# Nanobody variants against Helicobacter pylori CheW

Target, the chemotaxis protein CheW: MSNQLKDLFERQKEASAGSKQEDNEEVLQFIGFIIGDEEYAIPILNILEIVKPIGYTRVPETPNYVLGVFNLRGNVFPLISLRLKFGLKAEKQNKDTRYLVVRHNDQIAGFFIDRLTEAIRIKQTDIDPVPETLSDNNNLTYGIGKQNDRLVTILRVEEILKKDF

Starting nanobody, numbered sequentially along the chain: QWQLVESGGGLVQAGGSLRLSCTASGRTFRPYVMGWYRQTAGNEREWVAYIFLSGSTNYADSVKGRFTISRDNAKNTVYLQMNSLKPEDTAVYYCAAANDTSAFEDPDDEGLSWGQGTPVTVSS

Computed backbone of the complex, before any changes:
């Protein structure tokens, strides 16, 4: 992992006290979004806010999926392209583009996404886990959720934020 | 967009407290951002506080430490606890909702939904 990116993650090491969450193992809540032609979701407690694109500054010697860093109200965060992280081609920013500002423990980053869908409630029994022995892209996936006629890929935020770059 | 219904406004003496509430309805999914604007006569609306679906909050500098925002996601309801009220807090308070914080912070954004407003008067 780039030393500059490690330094940015280390500057994010101010943990705030967590809020209480409803511990209902039957139903889990997510925010849904689109990358390419597929729908993905992240647990709501990992998402601090959603913003429209903010200008970012490139950081040398980072992986191609790290677009740079952006400033949100005086705090500097890395911006990660989920398209590039998933091995897809870059897409131009448009009016639907958003940054998901996500957190896991001390780490905060922005995820560049193609567009939002809606908040999703899925029973835990309606999520099919993905075996950990699969490809690197499957390491980023907790499972596949079914909501009516839609398949939604549940992402592992901790693995996307992992400091191995 | 969402229908937003506020309650809890009224007359209070300086130093007092009020609690506003607002419930969102009219759509099957929850607004990601809910919060409050206020407007004094002859002035533009300004946002006061907002809270994201995850519980993450933000406050205008003029109310930090005195106002507390919270939400109940099961009821699609946001609350604003206003303590240590000052005469300059006198305004019509509007509930507002959006699906990103950038839209919430721009009172002209087309993605922003508004309530009817509830007047708050703080007498000296």
């Amino acid at each position: 992992m780039s030393n500059q990116l490690k330094d940015l993650f280390e500057r994010q090491k101010e943990a705030s006290a967590g809020s209480k969450q409803e511990d209902n193992e039957e139903v889990l809540q997510f925010i849904g979004f689109i990358i390419g032609d597929e729908e993905y979701a992240i647990p709501i407690l990992n998402i601090l806010e959603i913003v429209k694109p903010i200008g970012y500054t490139r950081v040398p010697e980072t992986p191609n999926y790290v677009l740079g860093v952006f400033n949100l109200r005086g705090n500097v965060f890395p911006l990660i392209s989920l398209r590039l992280k998933f091995g897809l081609k870059a897409e131009k920013q448009n009016k639907d583009t958003r940054y998901l500002v996500v957190r896991h423990n001390d780490q905060i980053a922005g995820f560049f996404i193609d567009r939002l869908t809606e908040a999703i409630r899925i029973k835990q029994t309606d999520i099919d886990p993905v075996p950990e022995t699969l490809s690197d892209n499957n390491n980023l996936t907790y499972g596949i959720g079914k909501q009516n006629d839609r398949l939604v890929t549940i992402l592992r935020v901790e693995e996307i934020l992992k400091k191995d770059f | 967009q969402w229908q937003l219904v506020e309650s809890g406004g009224g007359l209070v003496q300086a130093g007092g407290s009020l609690r506003l509430s607002c419930t969102a309805s009219g759509r099957t999914f929850r607004p990601y951002v809910m919060g409050w604007y206020r407007q004094t006569a002859g002035n533009e609306r300004e946002w006061v506080a907002y809270i994201f679906l995850s519980g993450s909050t933000n406050y205008a500098d003029s109310v930090k430490g005195r106002f507390t925002i919270s939400r109940d996601n099961a009821k699609n309801t946001v609350y604003l606890q206003m303590n240590s009220l000052k005469p300059e807090d006198t305004a019509v308070y509007y509930c507002a909702a959006a699906n990103d914080t950038s839209a919430f912070e721009d009172p002209d954004d087309e993605g922003l939904s508004w309530g009817q407003g509830t007047p708050v008067t703080v007498s000296s």

All structures and outcomes described here came from computation, and no affinity was measured.

## CDR1 and the base of CDR3

In trial 1, the predicted effect on binding of mutating the binder's Arg30 to Leu and Asn99 to Arg was probably unfavorable. Leu30, in CDR1, removed a positive charge near CheW Arg121. In CDR3, Asn99 had only grazed the target, whereas Arg99 hydrogen-bonded to the backbone of CheW Thr117. Binder Tyr32 lost its own bond to that backbone, so one contact may simply have displaced another.

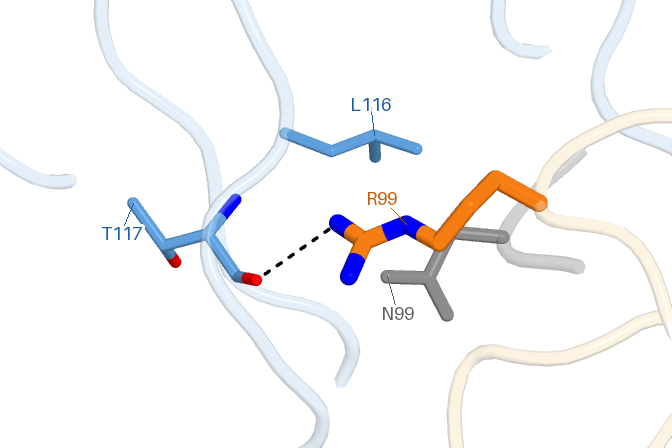
Asn99 to Arg beside CheW Leu116 and Thr117, with the old side chain gray, the new one orange and target residues blue. Each close-up shows one of several predicted models, with close polar atoms joined by dashes; the discussion ignores those that don't recur across predictions.

## CDR2 and CheW residues 47 to 50

Trial 2 introduced Tyr50 to Glu and Phe52 to Arg, which sharply lowered predicted affinity. Binder Tyr50 had only brushed CheW Arg73, but Phe52 had rested against CheW Ile31, Ile47, Leu48, Glu49 and Ile50. The variant could not be placed reliably. A charge on that largely hydrophobic patch was a plausible cause, though neither mutation was tried alone.

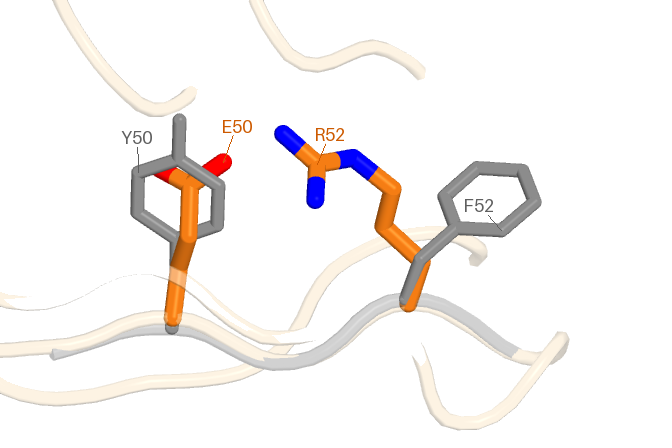
Phe52 to Arg and Tyr50 to Glu, with the old binder laid onto the new pose.

In trial 3, modelled binding after Phe52 to Leu and Asp109 to Lys deteriorated greatly, leaving no dependable pose. The pair removed the aromatic ring and reversed the charge of a CDR3 residue that had formed a salt bridge with CheW Lys52. Either could have been costly.

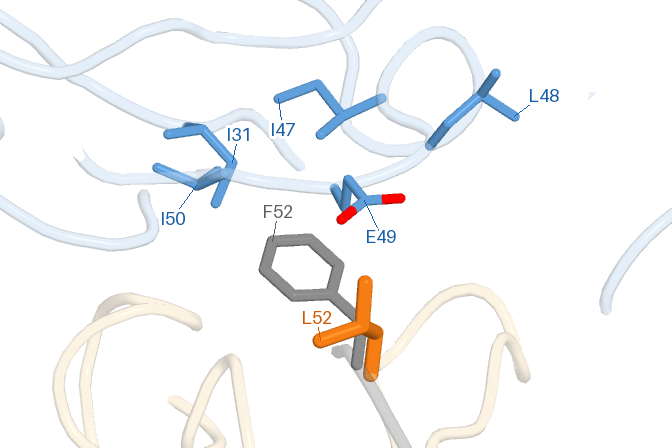
Phe52 to Leu with CheW Ile31 and Ile47 through Ile50.

Trial 4 tested Phe52 to Leu alone, and expected affinity sank far below the starting design's. Again no pose was convincing. Leucine is also hydrophobic, so the patch apparently needed the size or flat face of the ring as well.

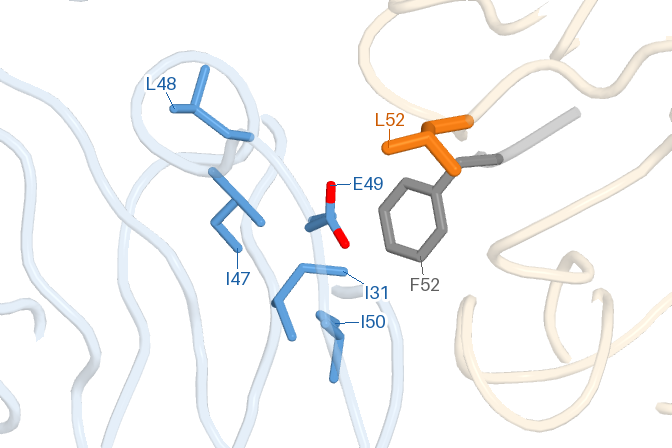
Phe52 to Leu beside CheW Ile31, Ile47, Leu48, Glu49 and Ile50.

## The loops along the CheW strands

In trial 5, the computed effect of Thr101 to Ile was strongly unfavorable. This CDR3 threonine had hydrogen-bonded to CheW Glu49 and the backbone of CheW Ile50. Isoleucine is bulkier and lacks the hydroxyl, which may explain why the variant had no well-defined placement.

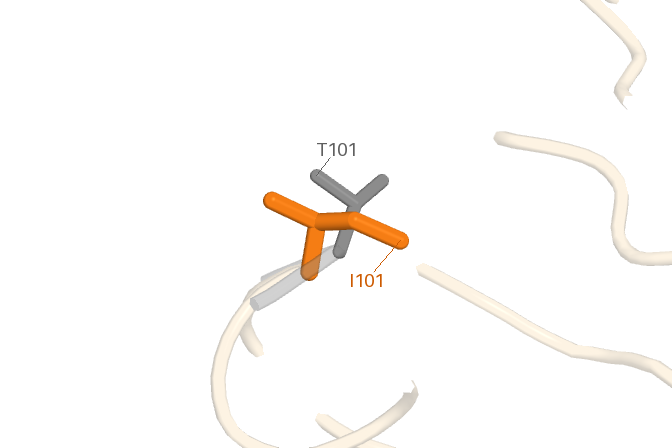
Thr101 to Ile, with the old binder overlaid on the new pose.

Introducing Tyr32 to Asn in trial 6 lowered predicted affinity. The CDR1 tyrosine had covered CheW Ile31, Ile50, Leu116, Glu118 and Ala119 and bonded to the backbone of CheW Thr117 and Ala119. Asparagine reached only the first of these residues. Binder Arg30 gained a salt bridge with CheW Glu22, but that seemingly could not repay the loss of the ring.

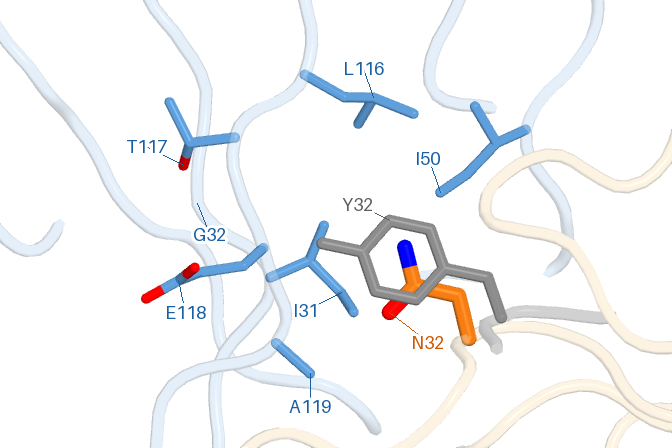
Tyr32 to Asn among CheW Ile31, Gly32, Ile50 and Leu116 through Ala119.

In trial 7, modelled binding after Ala103 to Ser improved, making this the best design so far. Both side chains merely skimmed CheW Lys52, and binder Asp100 stopped packing against that lysine. These contacts did not explain the gain.

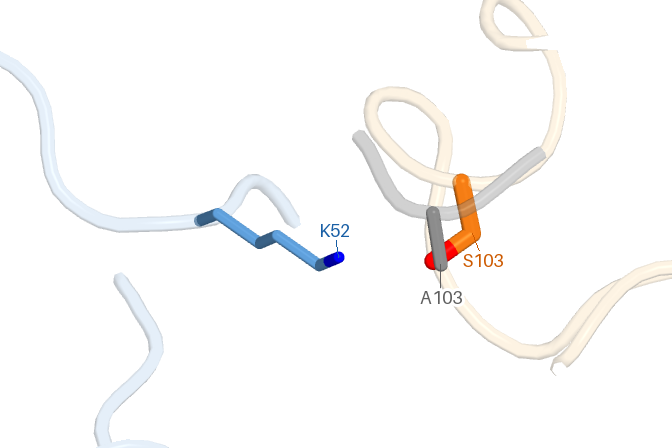
Ala103 to Ser beside CheW Lys52.

Trial 8 added Leu53 to Ile and Asn99 to Arg, and expected affinity stayed about level with the Ser103 design. Ile53 kept leucine's contact with CheW Ile44 and also reached CheW Ile31, while Arg99 lay against CheW Leu116 and bonded to the backbone of the adjacent Thr117. Binder Thr101 lost its hydrogen bond to CheW Glu49, and binder Ser56 its packing with CheW Leu48, perhaps cancelling the gains. The pair was not kept.

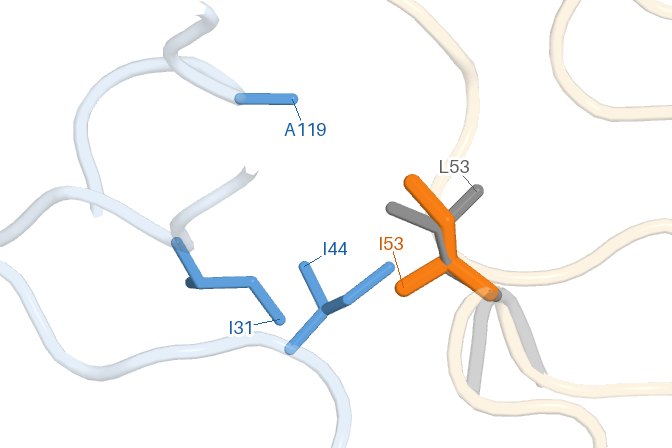
Leu53 to Ile with CheW Ile31, Ile44 and Ala119.

In trial 9, the predicted effect of Phe52 to Leu, now alongside Ser103, was strongly unfavorable. Leucine made only glancing contact with CheW Leu48 and Glu49 and missed the three isoleucines the ring had touched. Binder Tyr32 also lost hold of CheW Leu116 and Ala119, suggesting that Phe52 helped seat the neighboring loop.

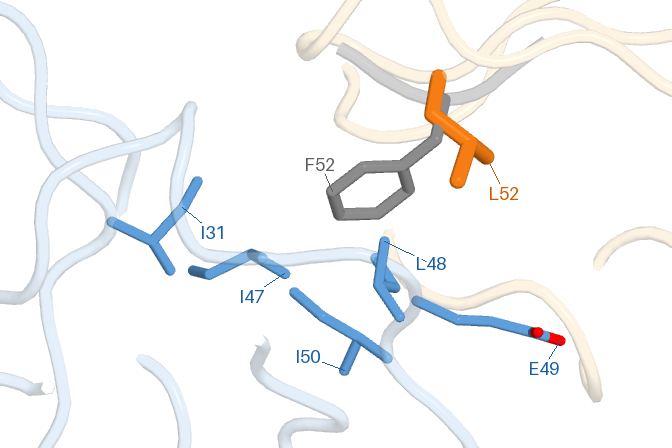
Phe52 to Leu near CheW Ile31 and Ile47 through Ile50.

Introducing Arg30 to Leu and Leu53 to Ile in trial 10 slightly raised predicted affinity, and both joined Ser103 in the best design so far. Leu30 removed the like charge near CheW Arg121, and position 53 traded CheW Ile44 for Ile31. New hydrogen bonds linked binder Tyr32 to the backbone of CheW Gly32, and the backbone of binder Asn73 to CheW Arg121. Less repulsion or a better hydrophobic fit could each have contributed.

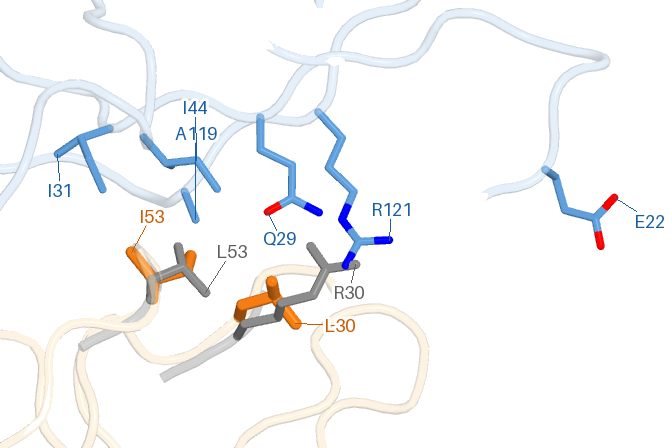
Leu53 to Ile and Arg30 to Leu with CheW Glu22, Gln29, Ile31, Ile44, Ala119 and Arg121.

## CDR3 and the CDR1 tyrosine

In trial 11, computed binding after Ser102 to Lys and Asp109 to Tyr deteriorated severely, with no trustworthy pose. Both original residues had engaged CheW Lys52, the serine by packing and a bond to its backbone, the aspartate by a salt bridge. Adding a positive charge while removing a negative one probably made the loop a poor partner for that lysine.

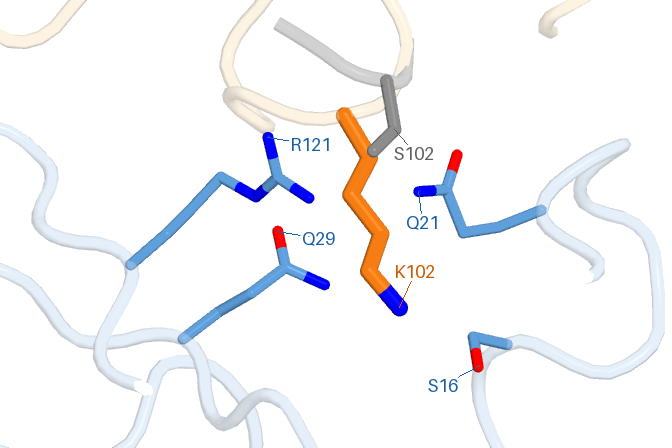
Ser102 to Lys, with the old binder laid onto the new pose and CheW Ser16, Gln21, Gln29 and Arg121 drawn.

With Tyr32 to Leu and Thr101 to Tyr in trial 12, expected affinity fell far below the best design so far, and the binding mode was unresolved. Leucine could not supply tyrosine's ring or hydroxyl, and a large ring at 101 may not have fitted where threonine had bonded to CheW Glu49 and Ile50. The two effects could not be separated.

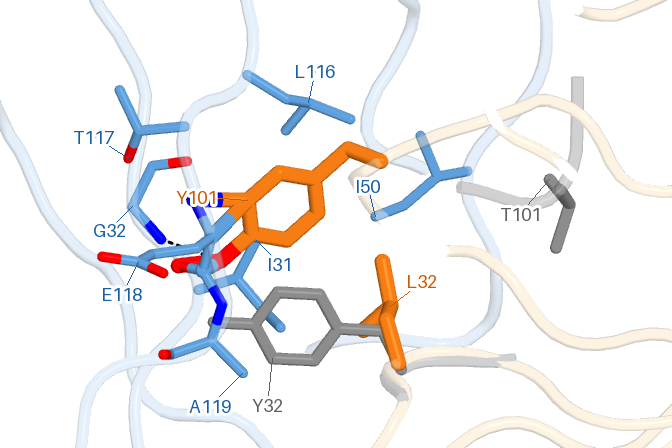
Thr101 to Tyr and Tyr32 to Leu, with the old binder laid onto the new pose, near CheW Ile31, Ile50 and Leu116 through Ala119.

In trial 13, the predicted effect of Leu30 to Ser and Tyr32 to Phe was roughly neutral, and neither was kept. Ser30, like leucine, hardly met the target. Phe32 retained all of tyrosine's packing partners but none of its bonds to the CheW backbone. The ring thus seemed to matter more than the hydroxyl, although a new bond from binder Asn58 to CheW Arg73 may have compensated.

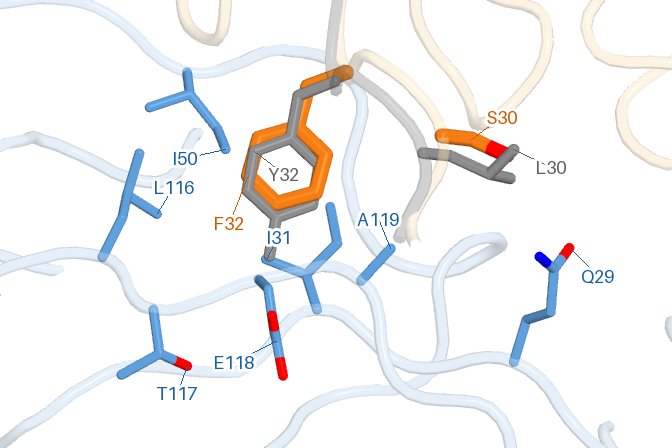
Tyr32 to Phe and Leu30 to Ser with CheW Gln29, Ile31, Ile50 and Leu116 through Ala119.

Introducing Asn99 to Arg alone in trial 14 raised predicted affinity, and it was carried forward with Leu30, Ile53 and Ser103. Where asparagine had brushed CheW Ile50 and Leu116, the longer arginine bonded to the backbone of CheW Thr117. The pose shifted: binder Pro31, Phe52 and Ile53 gained contact with CheW Ala119, Arg73 and Ile47 respectively, while binder Phe29 left CheW Glu118 and binder Tyr32 left CheW Ile31. Arg99 had made the same bond in trials 1 and 8 without a net gain, so its benefit likely depended on the surrounding residues and the shift.

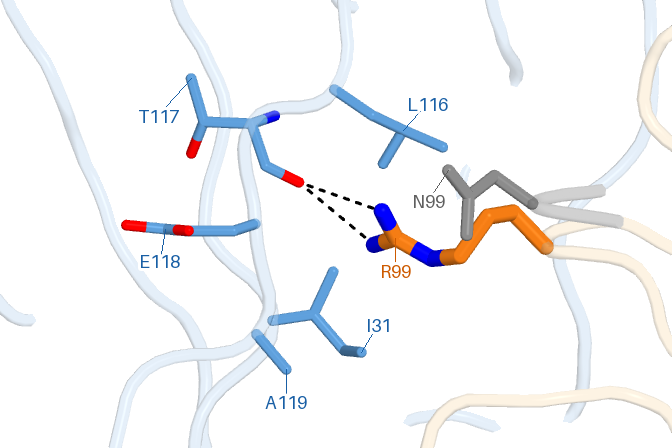
Asn99 to Arg with CheW Ile31 and Leu116 through Ala119.

## Polar positions in CDR2 and CDR3

In trial 15, modelled binding after Glu110 to Asp remained comparable, and Glu110 stayed. Neither acid held a steady contact with CheW. The pose nevertheless moved, restoring packing by binder Phe29 and Tyr32 and undoing the three packing contacts just gained, which suggested two arrangements of similar merit.

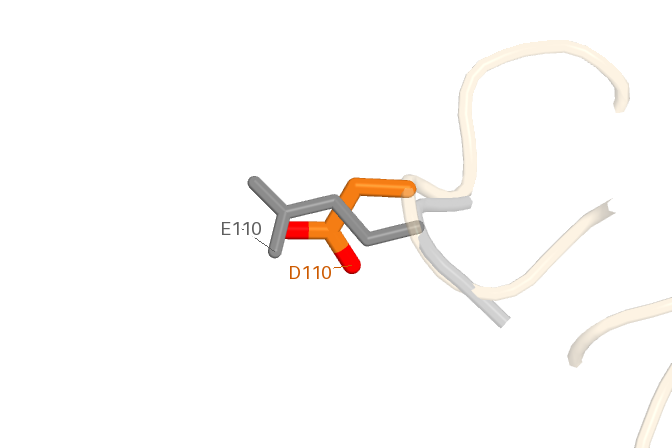
Glu110 to Asp, with no target residue close enough to be drawn.

The Ser54 to Leu variant of trial 16 dropped below the best design so far in expected affinity. Serine had sat against CheW Leu48, joined to it by a backbone-to-backbone hydrogen bond. Leucine touched CheW Leu45 and Ile47 instead, and binder Phe52 and Ile53 both lost contacts. Its bulk probably kept the two backbones from pairing.

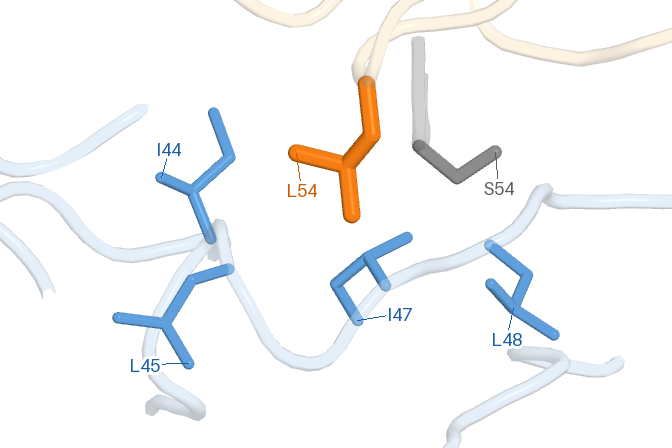
Ser54 to Leu beside CheW Ile44, Leu45, Ile47 and Leu48.

In trial 17, the computed effect of Gly26 to Gln and Arg99 to Leu was strongly unfavorable, and no reliable complex emerged. A leucine side chain could not replace arginine's bond to CheW Thr117. Gly26 had no lasting target contact, but replacing a glycine may also have altered the shape of CDR1.

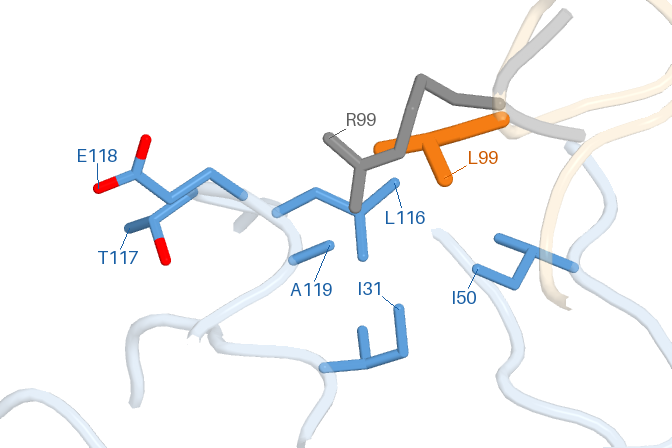
Arg99 to Leu with CheW Ile31, Ile50 and Leu116 through Ala119.

Introducing Ser102 to Glu and Asp109 to Asn in trial 18 greatly lowered predicted affinity and left the pose uncertain. The pair enlarged the residue lying against CheW Lys52 and neutralized that lysine's salt-bridge partner. Net charge was unchanged, so the position of the acid, the small size of residue 102, or both appeared to matter.

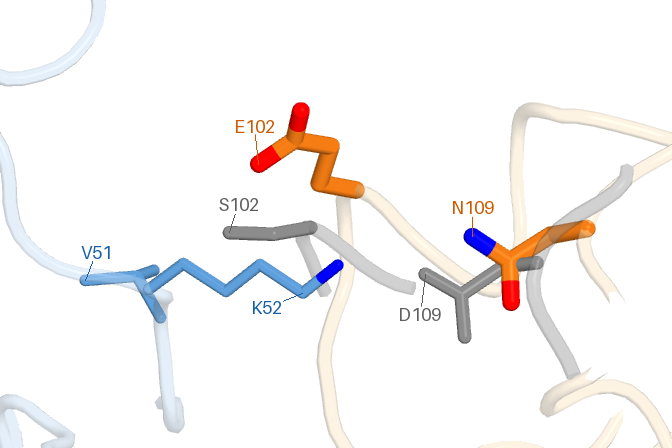
Ser102 to Glu and Asp109 to Asn beside CheW Val51 and Lys52.

## The whole interface

The best design overall came from trial 14 and carried Arg30 to Leu, Leu53 to Ile, Asn99 to Arg and Ala103 to Ser. It was predicted to bind far better than the start, with a confidently modelled interface.

Final sequence: QWQLVESGGGLVQAGGSLRLSCTASGRTFLPYVMGWYRQTAGNEREWVAYIFISGSTNYADSVKGRFTISRDNAKNTVYLQMNSLKPEDTAVYYCAAARDTSSFEDPDDEGLSWGQGTPVTVSS

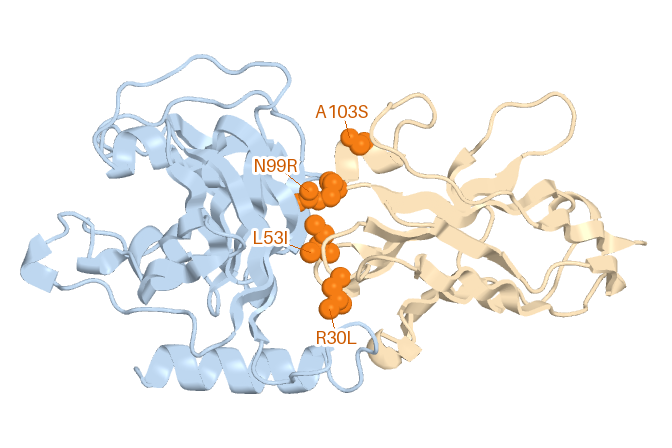
The final complex, with CheW pale blue, the binder pale orange and side chains that differ from the start as orange spheres.

In CDR2, the predictions favored an aromatic Phe52, which ended against CheW Glu49 and Arg73, and a hydrophobic residue at 53 against CheW Ile44, Ile47 and Ile50. They also favored a small Ser54, whose backbone paired with CheW Leu48.

In CDR3, they favored precisely placed polar groups: Thr101 bonding to CheW Glu49 and Ile50, Ser102 and Asp109 holding CheW Lys52, and serine at 103. Asp100, never mutated, formed a salt bridge with CheW Arg98. Arg99, bonding to the backbone of CheW Thr117, was favored once Leu30, Ile53 and Ser103 were all present. In CDR1, an aromatic residue at 32 was preferred in the earlier poses, though it was not among the main contacts of the final one.

The predictions argued against leucine at 52 or 54, isoleucine at 101, asparagine at 32, and replacing Ser102 and Asp109 together. Broadly, they favored keeping rings on CheW's hydrophobic surfaces and small polar residues where the binder met its strand backbone.